Substitutions in a minibinder for methylated-DNA--protein-cysteine methyltransferase

The target was a bacterial methylated-DNA--protein-cysteine methyltransferase.

Target sequence: MIGRSIKLSIGDITVWKDDYGIAKITMESGHSSDDSLLLEAQRQLLEYDKGKLKYFELPLSLHGTNFQKKVWNELLNIPWGKTISYSEIANNIGHNKAYRAVGTAVGENPVPIIIPCHRVIRKDGKLGGFALGTLIKYKLLSIENDKYV

Starting binder sequence: QEKKKERDDLLSKLALELFKAMMDKFYKEHGGEKNESYAKFFVIKFNNEGQDEFFKIMDALKKILEKIFQ

Predicted starting complex, target first:
Amino acid sequence: MIGRSIKLSIGDITVWKDDYGIAKITMESGHSSDDSLLLEAQRQLLEYDKGKLKYFELPLSLHGTNFQKKVWNELLNIPWGKTISYSEIANNIGHNKAYRAVGTAVGENPVPIIIPCHRVIRKDGKLGGFALGTLIKYKLLSIENDKYV
Amino acid sequence: QEKKKERDDLLSKLALELFKAMMDKFYKEHGGEKNESYAKFFVIKFNNEGQDEFFKIMDALKKILEKIFQ
Repeated sequence: MIGRSIKLSIGDITVWKDDYGIAKITMESGHSSDDSLLLEAQRQLLEYDKGKLKYFELPLSLHGTNFQKKVWNELLNIPWGKTISYSEIANNIGHNKAYRAVGTAVGENPVPIIIPCHRVIRKDGKLGGFALGTLIKYKLLSIENDKYV
Repeated sequence: QEKKKERDDLLSKLALELFKAMMDKFYKEHGGEKNESYAKFFVIKFNNEGQDEFFKIMDALKKILEKIFQ
């Protein structure tokens, strides 16, 4: 995979691609590929960071189990500025007993921000975990909704 | 070196164009204008059903470009 590091208001990230699409986002720096897909991902991520882009239009290359992909695809249903609970995801994919497994799959999201796992919070209102850390989860929610200031 | 980078970048441009073409076709079939509901529906449908066709076309393009740039 090749990557491009991007400075966002939430912190520095690196976006990674394979031959088929965007495959991973990590919290590292020092990657400078000028590949056209990575440049387009950067453009959309910078617009999101400014509050100007509410949904991403990028080809994704997701690798995982059928269950993980069901969870990750359900995350894409969560509108910008909205949140849902882990149990609501479990219900929506027809596995209402599997909320622990859903939480694990949400945390294993390879492409956070673009697949909006930060929009999943606990039923009691606490943030829960996040692939890039809870401080960054809070900052992402703050971009989308003023009540997370 | 530079030929490999040029080939890989052309493949990325083709991936973007193919993805956009598939998205544009979807919007035409559903009334013509992109909006948030259609964009989300496309992304969900694509990730559940359309990725196989996208990957098949990308595999063919990858093989063609490897032959051209060898």

All structures and outcomes described here were computed, and none was measured in an experiment.

1. The starting binder, the first template, was altered by F19→H/I44→A/N47→F. F19 had rested on target E57, L58 and P59, I44 had touched target N77, and N47 had only grazed target N73 and L76. The predicted grip tightened, and this design became the template. H19 kept the old contacts and added a hydrogen bond to the target L58 backbone, while A44 met target L76. F47 lay against target L62, K69, W72, N73 and L76. Filling that partly hydrophobic patch with a ring plausibly helped, though no substitution was tested alone.

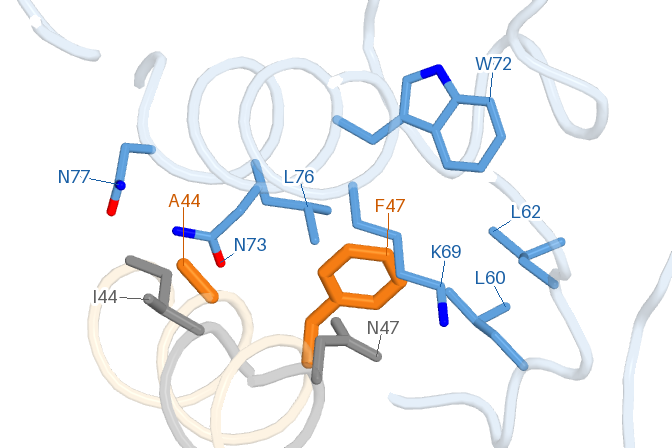
N47→F and I44→A near target L62, K69, W72, N73, L76 and N77, with old side chains gray, new ones orange and target residues blue. In every panel, a dashed line is a polar contact in that particular model; the discussion ignores those that don't recur across predictions.

2. Before L16→H/A39→P/F55→Y, L16 had contacted target L37, E40 and P59, A39 had touched target Y55, and F55 had lain against target Y20 and S61. The short version was likely worse binding. H16 traded target P59 for a hydrogen bond to the E57 backbone, Y55 bonded to the backbone of target L60 and L62, and P39 made no stable contact. The new bonds apparently did not offset losing a leucine and placing a proline in the second helix.

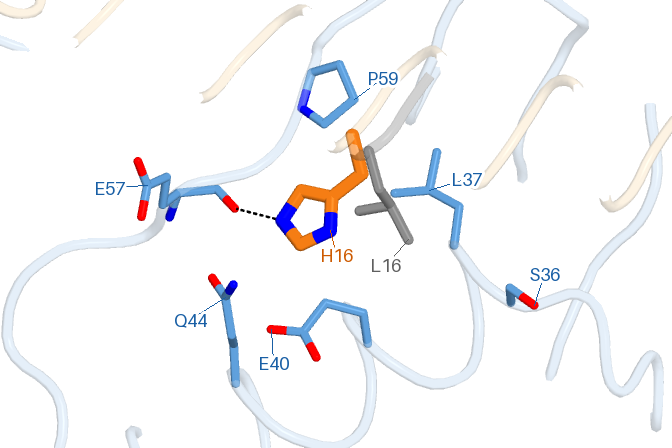
L16→H near target L37, E40, E57 and P59.

3. The K40→V/Q51→L/K62→N variant was assessed next. K40 had touched target P79, Q51 had hydrogen-bonded to the target L60 backbone, and K62 had formed a salt bridge with target D19. Modelled binding was on par with the template's, so the template stayed. V40 met target N77, L51 only skimmed target L60 and L62, and N62 hydrogen-bonded to target D19. Either the lost interactions were dispensable, or gains and losses cancelled.

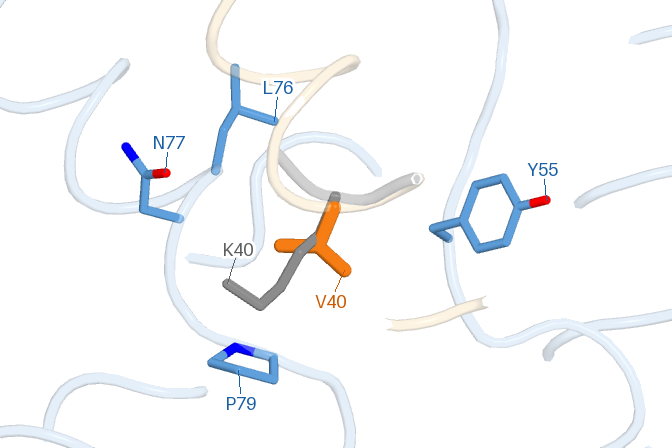
K40→V near target L76, N77 and P79.

4. H19→R/F54→V/F55→V replaced ring side chains: H19 at target E57, L58 and P59, F54 at target P59, and F55 at target Y20 and S61. Predicted affinity worsened sharply. R19 lost target E57 and the backbone hydrogen bond, V54 had no lasting contact, and V55 hardly reached target Y20. Removing both H19 and F54 from around target P59 probably left that proline poorly covered.

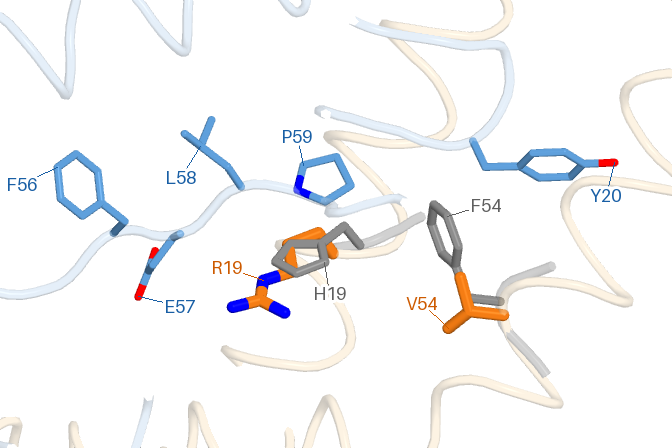
H19→R and F54→V near target Y20, E57, L58 and P59.

5. L11→H/L16→W changed the first helix, where L11 had touched target D19 and L16 had contacted target L37, E40 and P59. Under these substitutions, computed affinity moved steeply downward. H11 still met target D19, but W16 lost target P59, and binder S12 came away from target L37. Tryptophan may have been too bulky to let the helix settle, although H11 could have shared the blame.

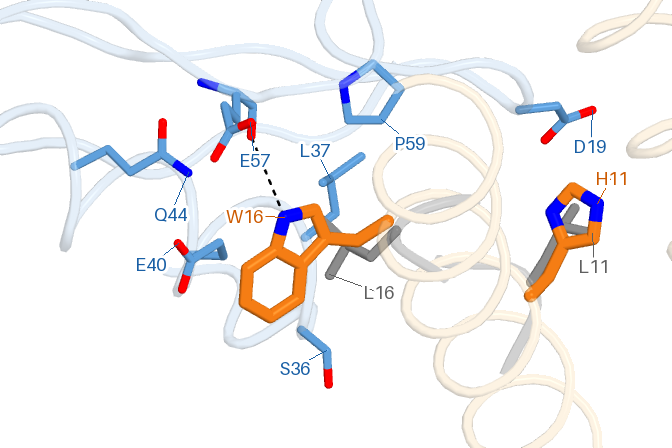
L16→W and L11→H near target D19, L37, E40 and P59.

6. E36→Y/K40→G removed a salt bridge from E36 to target K54 and a contact between K40 and target P79. It seemed that this left predicted affinity where it was, and the template was retained. Y36 lay along target K54 and Y55, while G40 only brushed target L76. Aromatic packing may have stood in for the charge pair, and the long side chain at binder position 40 appeared unnecessary.

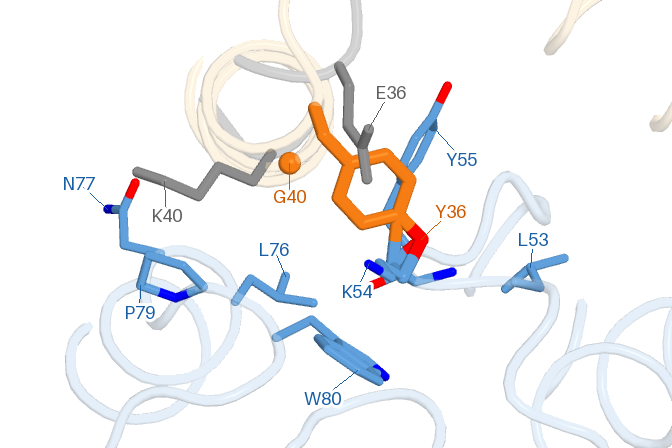
E36→Y and K40→G near target K54, Y55, L76 and P79.

7. The binder was altered by D9→E/M58→E/K62→S. D9 had hydrogen-bonded to the side chain and backbone of target S36, close to the like-charged D35. M58 had rested on target Y20, and K62 had paired with target D19. The predicted grip loosened greatly. The complex could not be modelled reliably, so no new contacts could be assigned. Adding an acid and removing a lysine near target D19 and Y20 may have been electrostatically unfavorable.

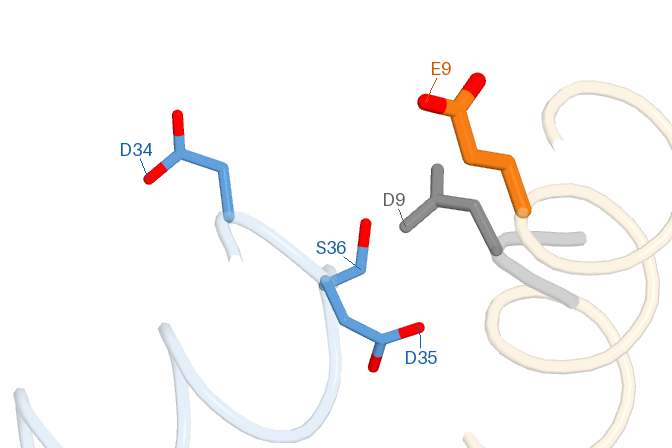
D9→E near target D34, D35 and S36, with the variant overlaid on the template's pose.

8. In K40→A/F55→N, the outgoing K40 had touched target P79, and F55 had contacted target Y20 and S61. In short, binding was likely better, and this design became the template. A40 and binder A44 both met target N77, whereas N55 only grazed target Y20 and binder H19 lost its backbone hydrogen bond. Alanine may have combined a close approach with good helix formation, which valine and glycine offer less well, but the contacts did not clearly explain the gain.

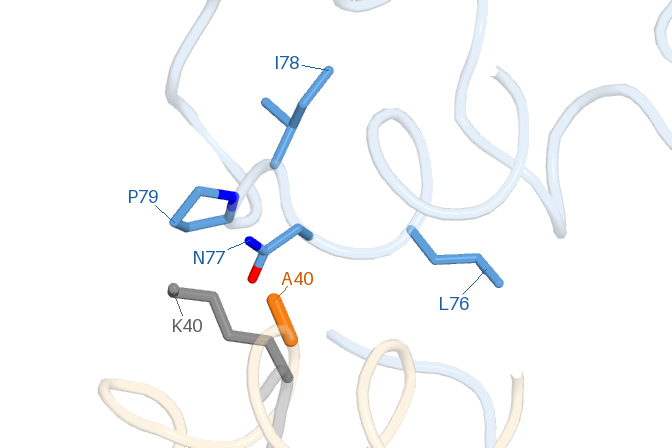
K40→A near target L76, N77, I78 and P79.

9. The next variant was D9→Q/A39→L/M58→Y, at positions that had touched target S36, Y55 and Y20, respectively. Its modelled binding was far weaker than the template's. Q9 kept the bonds to target S36 and added one to the D34 backbone, L39 stayed on target Y55, and Y58 bonded to the target D19 backbone. However, binder L11 left target D19, and binder S12 lost its bond to target K17. The larger side chains may have displaced the first helix.

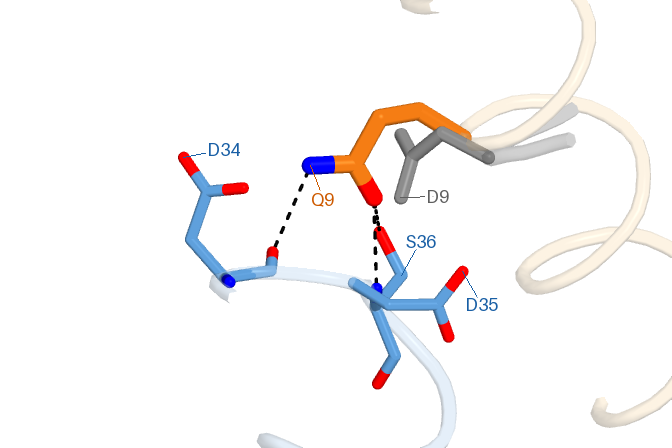
D9→Q near target D34, D35 and S36.

10. E36→I/A44→K/N48→Q changed the second helix. E36 had paired with target K54 and touched Y55, A44 had sat against target L76 and N77, and N48 had skimmed target N73. Predicted affinity worsened. I36 scarcely reached target Y55, Q48 met target N73, and K44 formed a salt bridge with target E74 but left L76. An exposed charge pair was probably poor compensation for the contacts given up at binder positions 36 and 44.

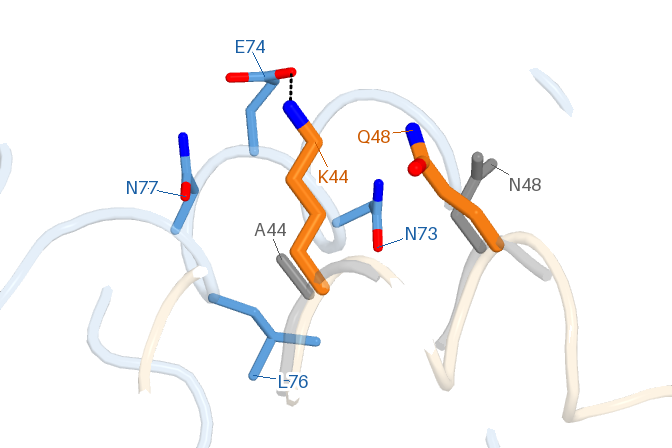
A44→K and N48→Q near target N73, E74, L76 and N77.

11. H19→F/A44→V restored the starting phenylalanine and enlarged the alanine. H19 had contacted target E57, L58 and P59, and A44 had contacted target L76 and N77. Computed affinity moved downward. Both new residues kept the same partners, but binder Q51 lost its bond to the target L60 backbone. The branched valine may have nudged the second helix outward, or the polar histidine may have suited its site better than phenylalanine.

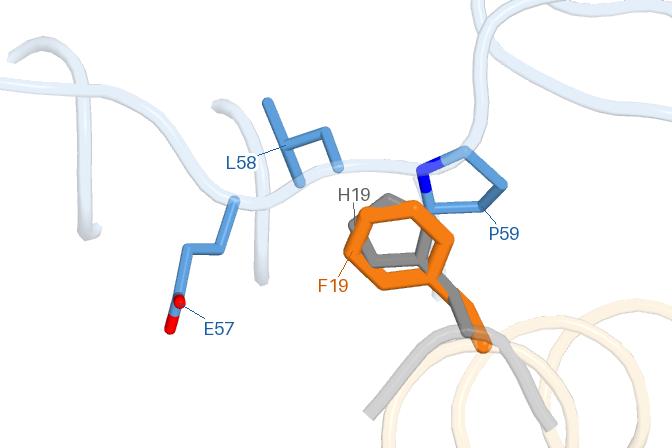
H19→F near target E57, L58 and P59.

12. Before K13→L/A44→I, K13 had touched target S36, and A44 had sat against target L76 and N77. The pair appeared to leave predicted affinity lower. L13 and I44 kept those partners, while binder A40 lost target N77. Together with design 11, this suggested that bulk at binder position 44 held the helix away from the target, although L13 may also have contributed.

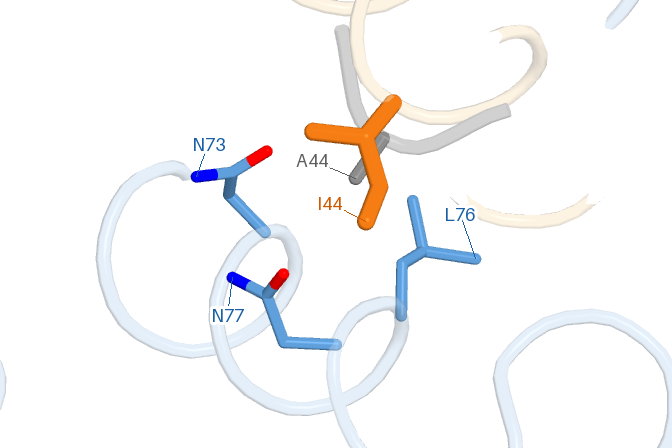
A44→I near target N73, L76 and N77.

13. The binder was altered by A40→T/F54→V, where A40 had touched target N77 and F54 had covered target P59. The modelled grip loosened. T40 reached both target N77 and P79, but V54 again found no stable partner. Binder F47 also lost target K69, and binder Q51 lost its backbone bond. Since the similarly shaped valine had been tolerated at position 40 in design 3, losing the F54 ring was the likelier cause.

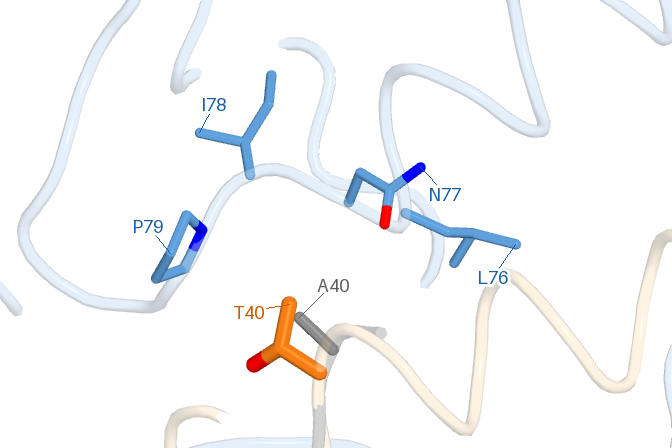
A40→T near target L76, N77, I78 and P79.

14. In A15→G/L16→A/D59→F, A15 had grazed target P59, L16 had contacted target L37 and E40, and D59 had hydrogen-bonded to target Y20. The short version was likely much worse binding. G15 remained marginal, A16 lost hold of the target, and F59 touched target Y20 without the hydrogen bond. Alanine was probably too short to replace leucine, and glycine may have destabilized the helix.

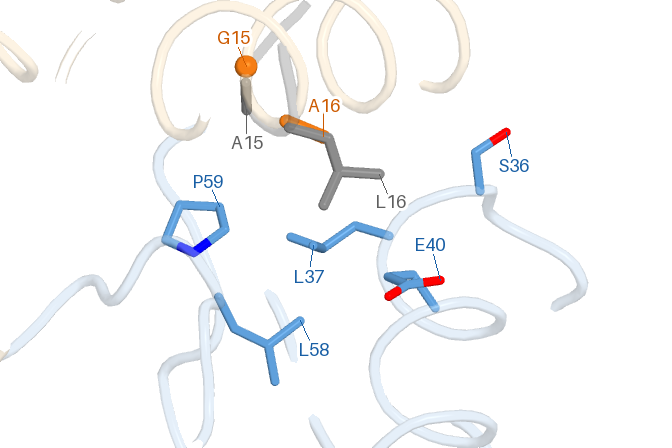
L16→A and A15→G near target L37, E40 and P59.

15. The A40→S/A44→R/F47→E variant was then assessed. A40 had met target N77, A44 had met target L76 and N77, and F47 had spanned target L62, K69, N73 and L76. Predicted binding was weaker than the template's. S40 bonded to the target N77 backbone and R44 formed a salt bridge with target E74, but E47 touched only target L60 and L76. Putting a carboxylate among leucines in place of the ring probably outweighed the new polar interactions.

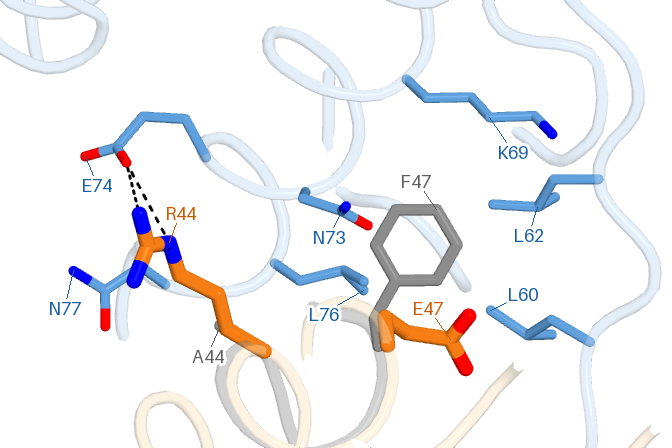
F47→E and A44→R near target L60, L62, K69, N73, E74 and L76.

16. S12→N/Y27→A replaced a serine that had bonded to target K17 and D35 and touched L37, and a tyrosine that had bonded to target E57. Computed affinity worsened. N12 kept the serine's partners and added a bond to target S36, but binder D9 lost its bond to that residue's backbone, and binder K13 lost contact with it. A27 made no stable contact. Crowding around target S36 or the missing tyrosine bond could each have explained the decline.

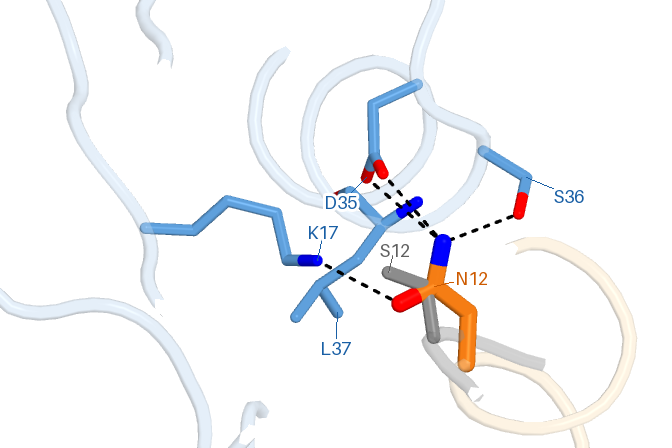
S12→N near target K17, D35, S36 and L37.

17. Among the residues changed by F26→L/K34→R/S37→E, only K34, in the binder's loop, had consistently engaged the target, through a salt bridge with E57. Predicted affinity moved upward, and this design became the template. R34 kept the bridge, while L26 and E37 stayed clear of the target. Binder M23 gained target E57, and binder A40 gained target P79. Arginine's broad charged group may have held the glutamate better, or the other substitutions may have adjusted the binder's fold; the contacts did not settle this.

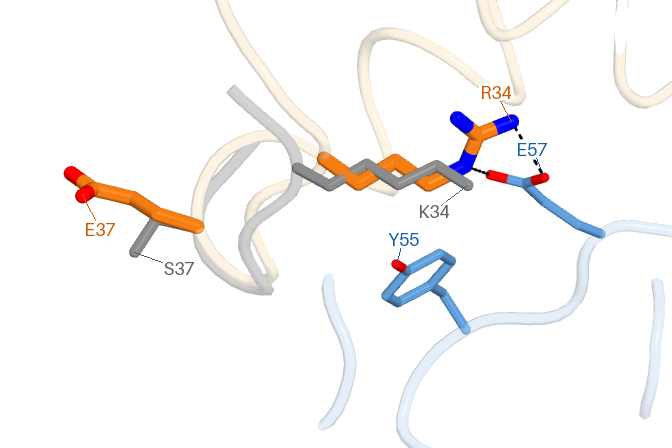
K34→R and S37→E near target Y55 and E57.

18. Before N35→T/E36→P/V43→K, N35 had made no lasting contact, E36 had paired with target K54, and V43 had rested on target L76. The substitutions seemed to leave modelled affinity where it was, and the template was kept. T35 brushed target Y55, P36 touched target K54 without a salt bridge, and K43 only skimmed target Y55, F56, L76 and I114. As in design 6, the charge pair appeared replaceable. Proline was probably tolerated here because it fell at the start of the helix.

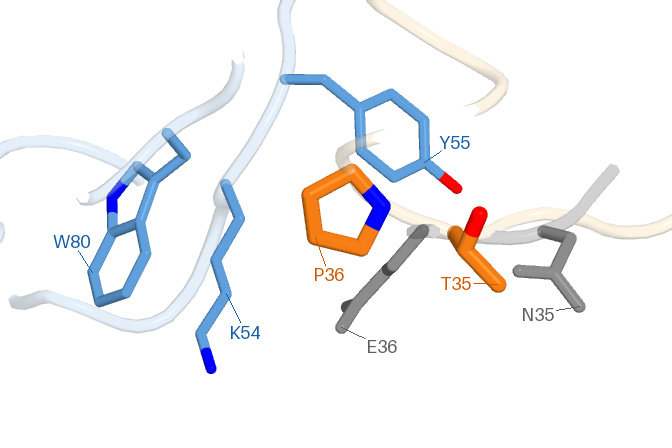
E36→P and N35→T near target K54, Y55 and W80.

Design 17 was the best overall and was predicted to bind far better than the starting binder. It carried F19→H/I44→A/N47→F from design 1, K40→A/F55→N from design 8, and its own F26→L/K34→R/S37→E.

Final binder sequence: QEKKKERDDLLSKLALELHKAMMDKLYKEHGGERNEEYAAFFVAKFFNEGQDEFNKIMDALKKILEKIFQ

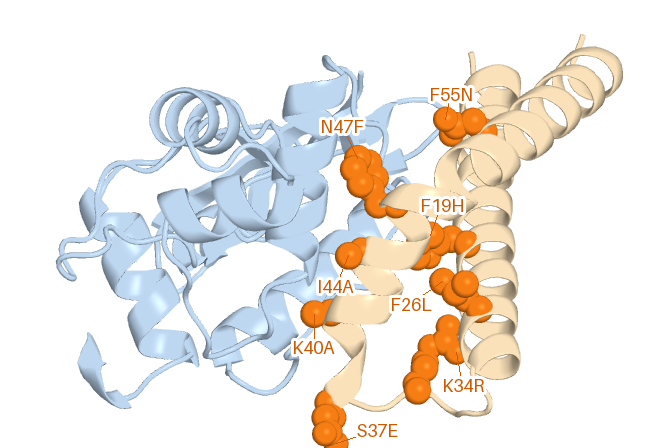
The final complex, with the target pale blue, the binder pale orange and side chains that differ from the start as orange spheres.

Because substitutions always came in groups, the preferences at single positions remained inferences. On the second helix, the predictions favored an aromatic ring at position 47 against target L62, K69, N73 and L76, another at 54 over target P59, and alanines at 40 and 44 beside target N77. On the first helix, they favored a medium-sized hydrophobe, leucine, at 16 against target L37 and E40, and histidine at 19 along target E57 to P59. Short polar residues, D9 and S12, suited the region around target K17, D35 and S36. The best design also paired R34 with target E57 and set M58, D59 and K62 against target D19 and Y20. Binder position 36 was permissive, and position 55 did not need a ring.

The predictions weighed against enlarging binder positions 9, 12 and 44, shrinking 54, replacing L16 or M58, placing an acid at 47, and putting proline at 39. Extra hydrogen bonds and salt bridges repeatedly failed to raise predicted affinity when they came at the expense of existing packing.